Swapping residues in a minibinder against an archaeal PUA-like domain

The target is an archaeal protein annotated as containing the RNA-binding PUA-like domain of rRNA small subunit methyltransferase F.

Target sequence: MTIYTPLKRQELKILKERLKDDYNFITSKDWFFYELGSGRIWLFTPELNDFDTSKLNVESIGLYFAFLDDKRLRLSPEAAQLVGKTATKNVFTLTDEQADEIIKGFDIETNTNLDAEYIILKTSKGILGVGKNHKSKILCQFRKNRRIRKL

Starting binder: MIDVLEVFKELVKVAESGDRDELRKLRRKFGDDFNIINFYRDSDGDYYNVRVRRKYGPSFFLRARPKRR

Structure prediction before any mutation:
């Protein structure tokens, strides 16, 4: 059984503060955040109200938004696309060559001069997701284990 | 309001028939805001993944099985 629980008021405050601090991003008032397991935050939006799932055993629904714990906020690729539309901090623009490399799973050697541990990666084609900003590298976060399913 | 069980029932019919025109009609019926990703039928019954593409919001996912009723 998949159990979504609404974020508690304090957890939601922490999420909103981290999004503001890291990306200067303000969530929509009609976005609802839920937790699935330890630190996995899901986003429900009004569009989900268009779907009657009452006759179904729902395994999962909504958009995986981020992992959040005491130290880290790691946006999903889909959340990075949402946040990156208006983010004014911790967004790094990749060259086309760098984008090709990181999509293939290679880390990028570059000085970002950014403070956040996870930075939003922008390309000529749009927001790709996040990378881990570590020393003089952007570490690829797109390579999943060999069991990843495309959705 | 979209009855998601009804969508899944139509998907099964179309998949079993192999009729590409009916699949195209099903996709048009739900418009640009709804894109069915895939479904399975296994020993436990039907299992569906649906990706919803919204004009003004993010894609979201639904993975579900019909209730036994």
């Amino acid at each position: 059984m998949t159990i979504y629980t609404p974020l508690k008021r304090q957890e939601l405050k922490i999420l909103k503060e981290r999004l503001k601090d890291d990306y200067n991003f303000i969530t929509s008032k009609d976005w609802f955040f839920y937790e699935l397991g330890s630190g996995r935050i899901w986003l429900f939006t009004p569009e989900l109200n268009d779907f009657d799932t009452s006759k179904l055993n729902v395994e999962s629904i909504g958009l995986y938004f981020a992992f959040l714990d005491d130290k880290r906020l790691r946006l999903s690729p889909e959340a990075a696309q949402l946040v990156g539309k208006t983010a004014t901090k911790n967004v790094f623009t990749l060259t086309d060559e760098q984008a090709d490399e990181i999509i293939k799973g290679f880390d990028i050697e570059t000085n970002t001069n950014l403070d956040a541990e996870y930075i939003i990666l922008k390309t000529s084609k749009g927001i790709l997701g996040v990378g881990k900003n570590h020393k003089s590298k952007i570490l690829c976060q797109f390579r999943k284990n060999r069991r990843i399913r495309k959705l | 309001m979209i009855d998601v069980l009804e969508v899944f029932k139509e998907l099964v019919k179309v998949a079993e028939s192999g009729d590409r025109d009916e699949l195209r009609k099903l996709r048009r019926k739900f418009g640009d805001d709804f894109n069915i990703i895939n479904f399975y039928r296994d020993s436990d019954g039907d299992y569906y993944n649906v990706r919803v593409r919204r004009k003004y919001g993010p894609s979201f996912f639904l993975r579900a099985r019909p209730k036994r009723r």

Every structure here, and every gain, loss or tie, is a computed estimate rather than a measurement.

Problem: The binder's Arg63, in its third strand, makes backbone hydrogen bonds with the target's Glu59 and Ser60. Is R63P worth making?

Solution: Probably not; predicted binding falls sharply, and the mutant has no reliable docked position. Proline lacks a backbone NH and fits strands poorly, so it likely breaks the pairing between the chains. The starting binder remains the working design.

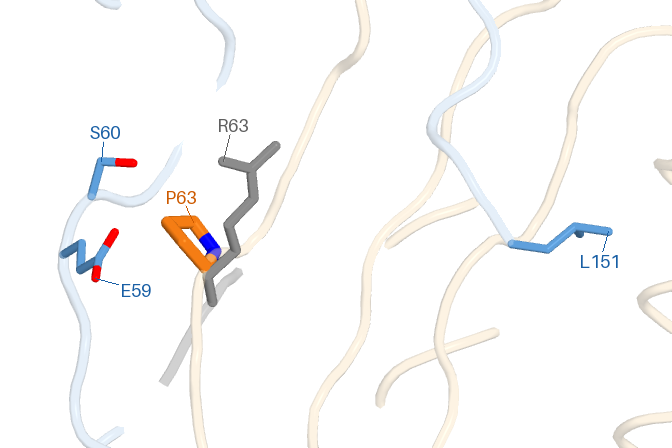
R63P near the target's Glu59 and Ser60, with the old side chain in gray, the new one in orange and target residues in blue. Only one of the repeated predictions is pictured each time, with dashes for its possible hydrogen bonds; only those that persist from model to model count as bonds in the text.

Problem: Lys9, in the binder's first helix, has no lasting contact with the target. Does K9F improve the fit?

Solution: No, predicted binding worsens, and the binder's placement becomes uncertain. With no contact to lose, the cause is unclear. The swap is dropped.

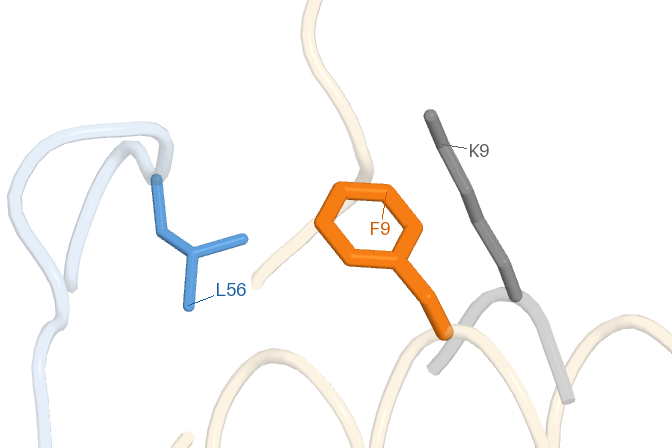
K9F overlaid on the earlier design's pose, near the target's Leu56.

Problem: The binder's Phe60 rests on the target's Leu48, Gly62 and Leu63, and its Ala64 on Leu56 and Val58. Do F60Y and A64V, together with K9F, favor binding?

Solution: They are predicted to disfavor it, and no dependable complex emerges. K9F was already unfavorable alone, so this says little about the other two. None is kept.

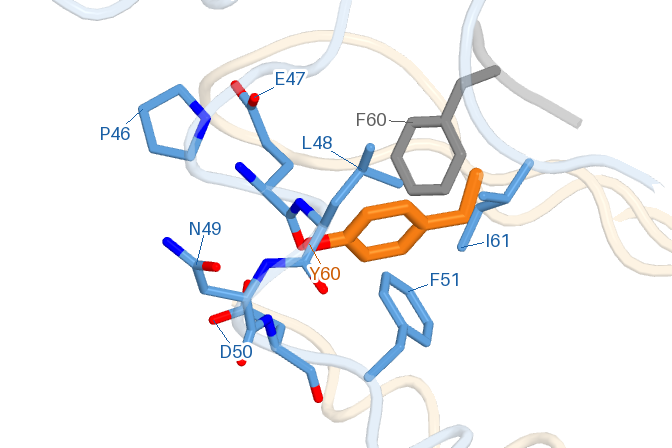
F60Y overlaid on the earlier design's pose, near the target's Glu47, Leu48 and Phe51.

Problem: With A64N alone, replacing the binder's methyl group against the target's Leu56 and Val58, would you expect a stronger or weaker binder?

Solution: Much weaker, by prediction, with no trustworthy pose. A larger, polar amide probably sits badly against two hydrophobic side chains. Ala64 stays.

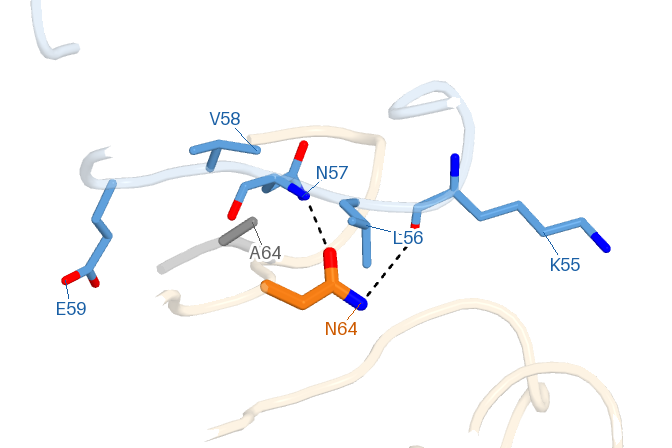
A64N beside the target's Leu56, Asn57 and Val58.

Problem: The binder's Phe8 touches the target's Leu56, its Tyr47 hydrogen bonds to Glu59, and its Pro58 lies against Leu63 and Leu82. Do F8I, Y47R and P58S strengthen or weaken the complex?

Solution: They are predicted to weaken it, leaving the docking unresolved. Losing nonpolar surface at positions 8 and 58 could be responsible, but the swaps cannot be separated. All are discarded.

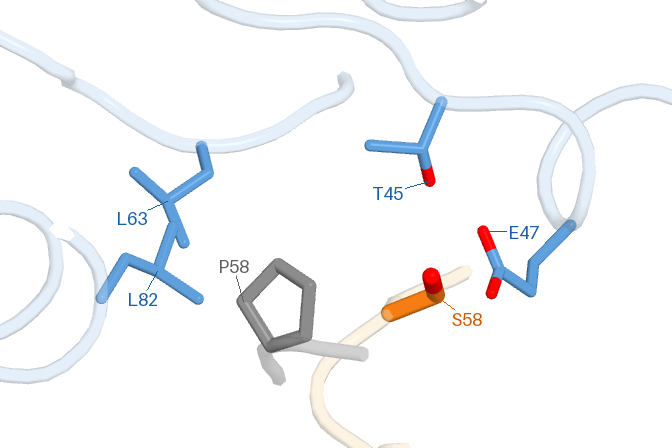
P58S overlaid on the earlier design's pose, near the target's Leu63 and Leu82.

Problem: The binder's Met1 touches the target's Phe51 and Asp52, its Leu5 touches Lys55 and Leu56, and its Lys67 lies along Ser54 to Leu56, with hydrogen bonds to their backbone. Is the combination M1I, L5V and K67R favorable or unfavorable?

Solution: Neither; the prediction is about level. The binder shifts, Ile1 makes no steady contact, and Val5 meets the target's Leu48 and Phe51. Arg67 adds hydrogen bonds to Asn57 and the Leu56 backbone. Gains and losses may cancel, and the working design is unchanged.

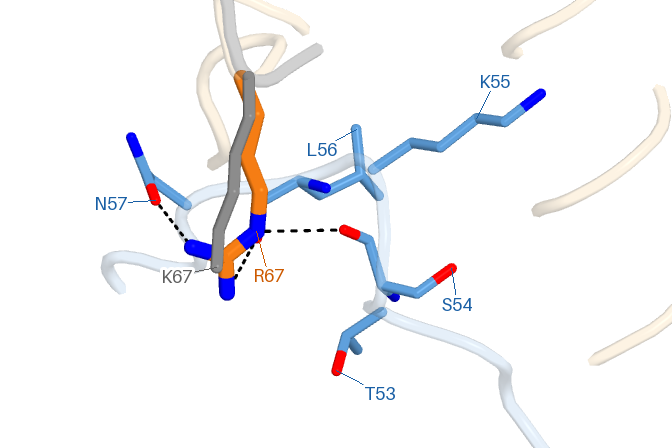
K67R alongside the target's Ser54 to Asn57.

Problem: The binder's Asp3 forms a salt bridge with the target's Lys55, its Leu62 sits on Val58 and Ile61, and its Pro66 grazes Lys55 to Asn57. Are D3Q, L62V and P66I worth it?

Solution: Probably not; binding is predicted to fall, and the mutant cannot be placed with confidence. Removing the charge at position 3 or shortening the side chain at 62 might each contribute. These swaps are left behind.

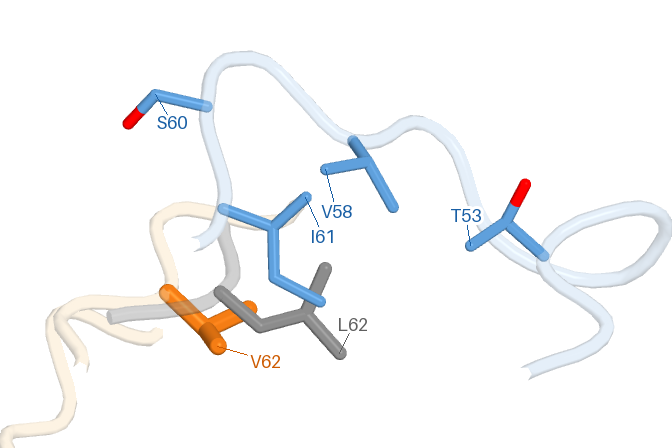
L62V near the target's Val58 and Ile61.

Problem: The binder's Leu5 contacts the target's Lys55 and Leu56, its Phe60 contacts Leu48, Gly62 and Leu63, and its Phe61 pairs with the Gly62 backbone. Do L5A, F60Y and F61Q improve complementarity?

Solution: Yes, predicted binding improves. The binder settles differently, with Ala5 against the target's Asp50 and Phe51. Tyr60 hydrogen bonds to Glu47, while Gln61 keeps the backbone pairing and leans on Trp42. The binder's Val4 also reaches Leu48, and its Tyr48 reaches Leu56.

Tyrosine plausibly suits a spot that offers both nonpolar surface and a carboxylate, though the credit belongs to the set. This mutant becomes the working design.

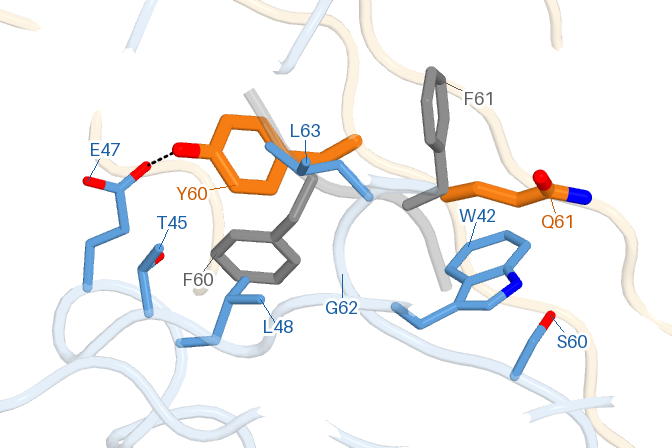
F60Y and F61Q with the target's Trp42, Glu47, Gly62 and Leu63.

Problem: The binder's Tyr47, in a loop, now only brushes the target's Glu59. Does Y47H favor or disfavor binding?

Solution: It is predicted to favor binding. His47 lies against Glu59 and hydrogen bonds to it, perhaps because the shorter ring puts a donor at a better distance. Elsewhere, the binder's Arg51 gains a salt bridge with the target's Glu78, and its Val4 meets Glu47. Y47H is carried forward.

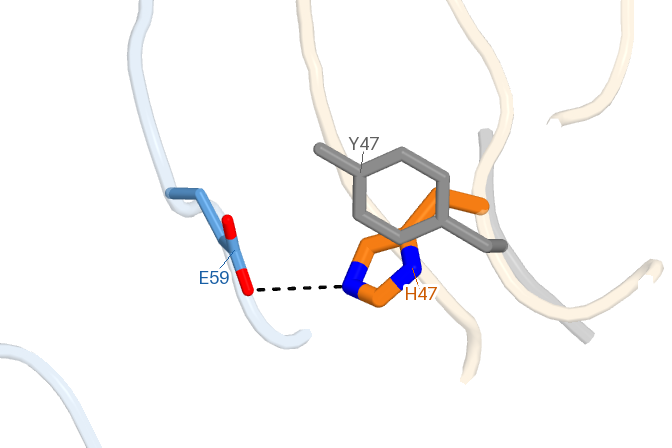
Y47H next to the target's Glu59.

Problem: The binder's Met1 now has no steady partner, its Tyr48 just reaches the target's Leu56, and its Ser59 hydrogen bonds to Glu78. Would M1Q, Y48F and S59A give a stronger or weaker binder?

Solution: Stronger, in the prediction. Gln1 stays free, Phe48 sits more fully on Leu56, and Ala59 still touches Glu78 without the hydrogen bond. The binder's Asp3 and Ala5 pick up the target's Glu47 and Leu48, respectively. A ring without a hydroxyl may suit the leucine better, though no swap is tested alone. All three join the working design.

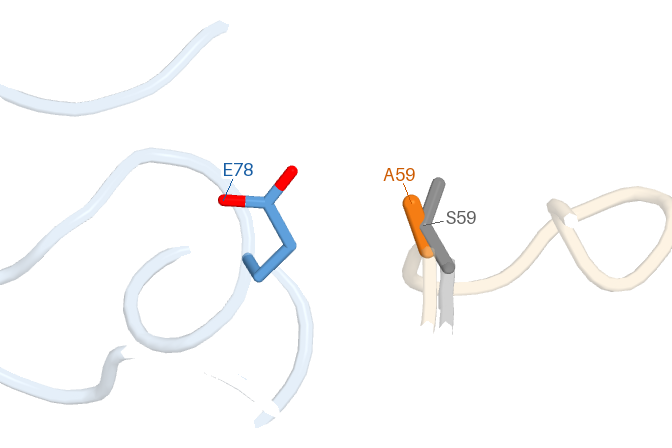
S59A beside the target's Glu78.

Problem: Ile37, in the binder's first strand, makes no persistent contact with the target. Does I37E strengthen or weaken the complex?

Solution: It strengthens the modelled complex. Glu37 only skims the target's Arg149, but the binder's Arg53 gains a salt bridge with Glu78, while the contacts just gained by Asp3 and Ala5 disappear. The benefit may come from loose charge attraction or from repositioning nearby side chains. The swap is kept.

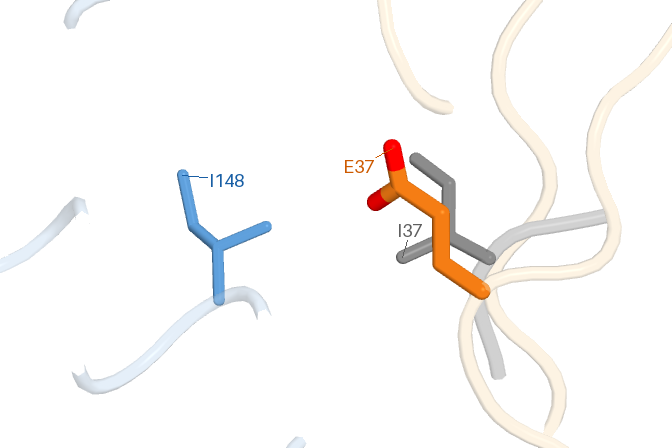
I37E near the target's Ile148.

Problem: The binder's Arg63 pairs with the backbone of the target's Glu59 and Ser60, and now also rests against Glu59. Is R63S favorable or unfavorable?

Solution: Neither; it is predicted to be about neutral. Ser63 keeps the backbone pairing and adds a hydrogen bond to Glu59. The binder's Arg65 forms a salt bridge with that glutamate, while its His47 stops packing against it. Alongside the proline result, this suggests the backbone matters more here than the side chain. The working design keeps Arg63.

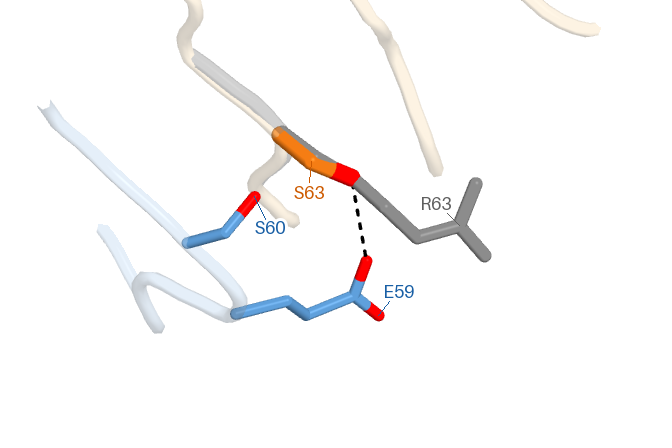
R63S with the target's Glu59 and Ser60.

Problem: The binder's Val12 covers the target's Phe51 and Leu56, its Asn38 grazes Arg149, and its Gln61 touches Trp42 and pairs with Gly62. Are V12G, N38V and Q61D worth making?

Solution: Probably not; a large loss of binding is predicted. Gly12 hardly reaches the target, Val38 has no steady contact, and Asp61 keeps the backbone bond but leaves Trp42. The helix contacts rearrange too. Glycine removes nonpolar surface and tends to destabilize helices, which makes it a suspect, though the blame cannot be divided. The mutant is set aside.

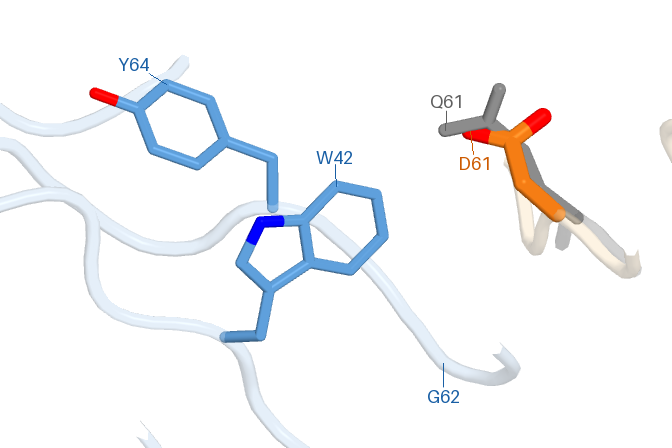
Q61D near the target's Trp42, Gly62 and Tyr64.

Problem: The binder's Ala5 sits against the target's Asp50 and Phe51. Does A5N improve the fit?

Solution: No, predicted binding worsens. Asn5 hydrogen bonds to the target's Glu47 backbone and touches Leu48 and Phe51, but the binder's Val12 loses Phe51 and its Tyr60 loses Leu63. The new bond apparently does not repay the disturbed packing. Ala5 stays.

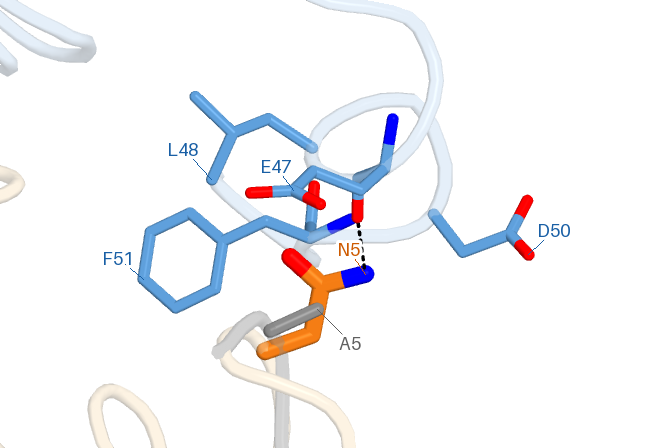
A5N among the target's Glu47, Leu48, Asp50 and Phe51.

Problem: The binder's Phe8 now nestles among the target's Leu48, Phe51 and Ile61, its Arg51 forms a salt bridge with Glu78, and its Pro66 skims Lys55 to Asn57. Do F8M, R51E and P66E favor binding?

Solution: They are predicted to disfavor it strongly, and no convincing pose remains. Glu51 would face a like charge, and Met8 gives up an aromatic ring in a hydrophobic patch. Either could matter, and none of the swaps is kept.

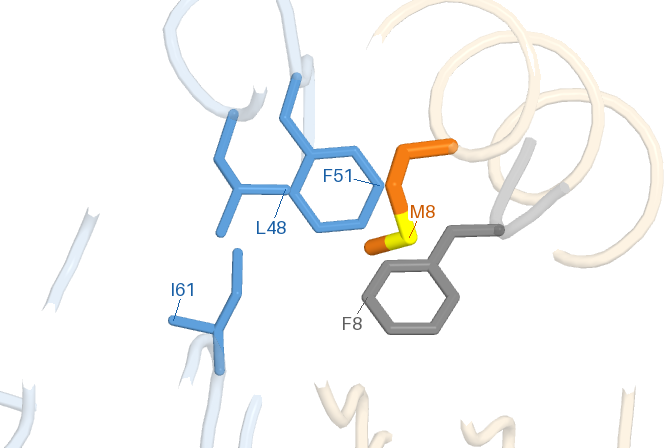
F8M with the target's Leu48, Phe51 and Ile61.

Problem: The binder's Leu62 lies on the target's Phe51, Val58 and Ile61. Would L62I make a stronger or weaker binder?

Solution: Weaker, the prediction says. Ile62 touches the same three residues, so the contacts alone do not explain it. Branching close to the backbone may fit this spot poorly, which would also agree with the earlier mutant containing L62V. Leu62 stays.

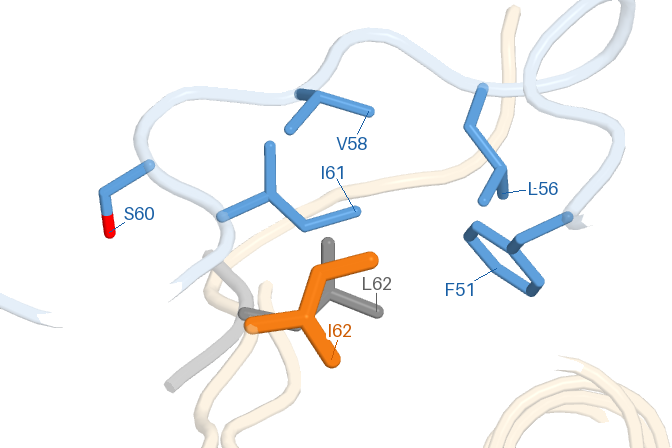
L62I near the target's Phe51, Val58 and Ile61.

The best design overall is the one reached with I37E, carrying M1Q, L5A, I37E, Y47H, Y48F, S59A, F60Y and F61Q. It is predicted to bind far better than the start, with a confidently modelled interface.

Final binder: QIDVAEVFKELVKVAESGDRDELRKLRRKFGDDFNIENFYRDSDGDHFNVRVRRKYGPAYQLRARPKRR

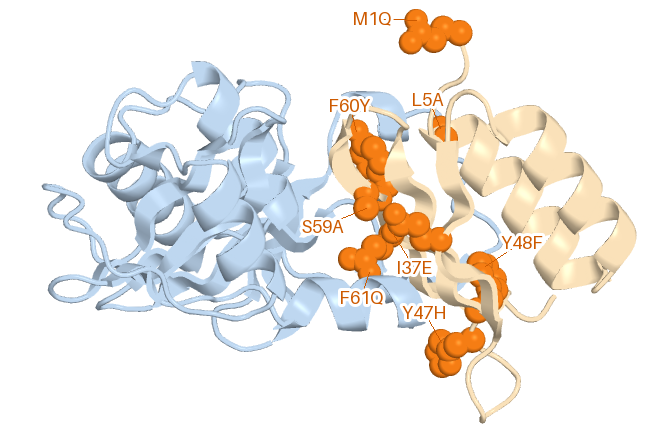
The whole final complex, with the target in pale blue, the binder in pale orange and the side chains that differ from the start as orange spheres.

For this target, the predictions favor an unbroken backbone pairing from binder positions 61, 63 and 65 to the target's Asn57 to Gly62, extended by Lys67 at Ser54 and Lys55. They also favor nonpolar cover for the target's Leu48, Phe51, Leu56, Val58 and Ile61. The binder supplies it through Val4, Phe8, Val12 and Phe48, with small alanines at 5 and 64 and leucine preferred over isoleucine at 62.

Around that core, the favored design offers the target's glutamates hydrogen bond donors or positive charge: Tyr60 for Glu47, His47 for Glu59, and Arg51 and Arg53 for Glu78. Its Gln61 rests on the target's Trp42, and an acidic residue at 37 helps despite little direct contact.

The predictions argue against proline at binder position 63, asparagine at 5 or 64, and phenylalanine at 9. Glycine at 12, glutamate at 51 and loss of the ring at 8 also look risky, though these were only tried alongside other swaps.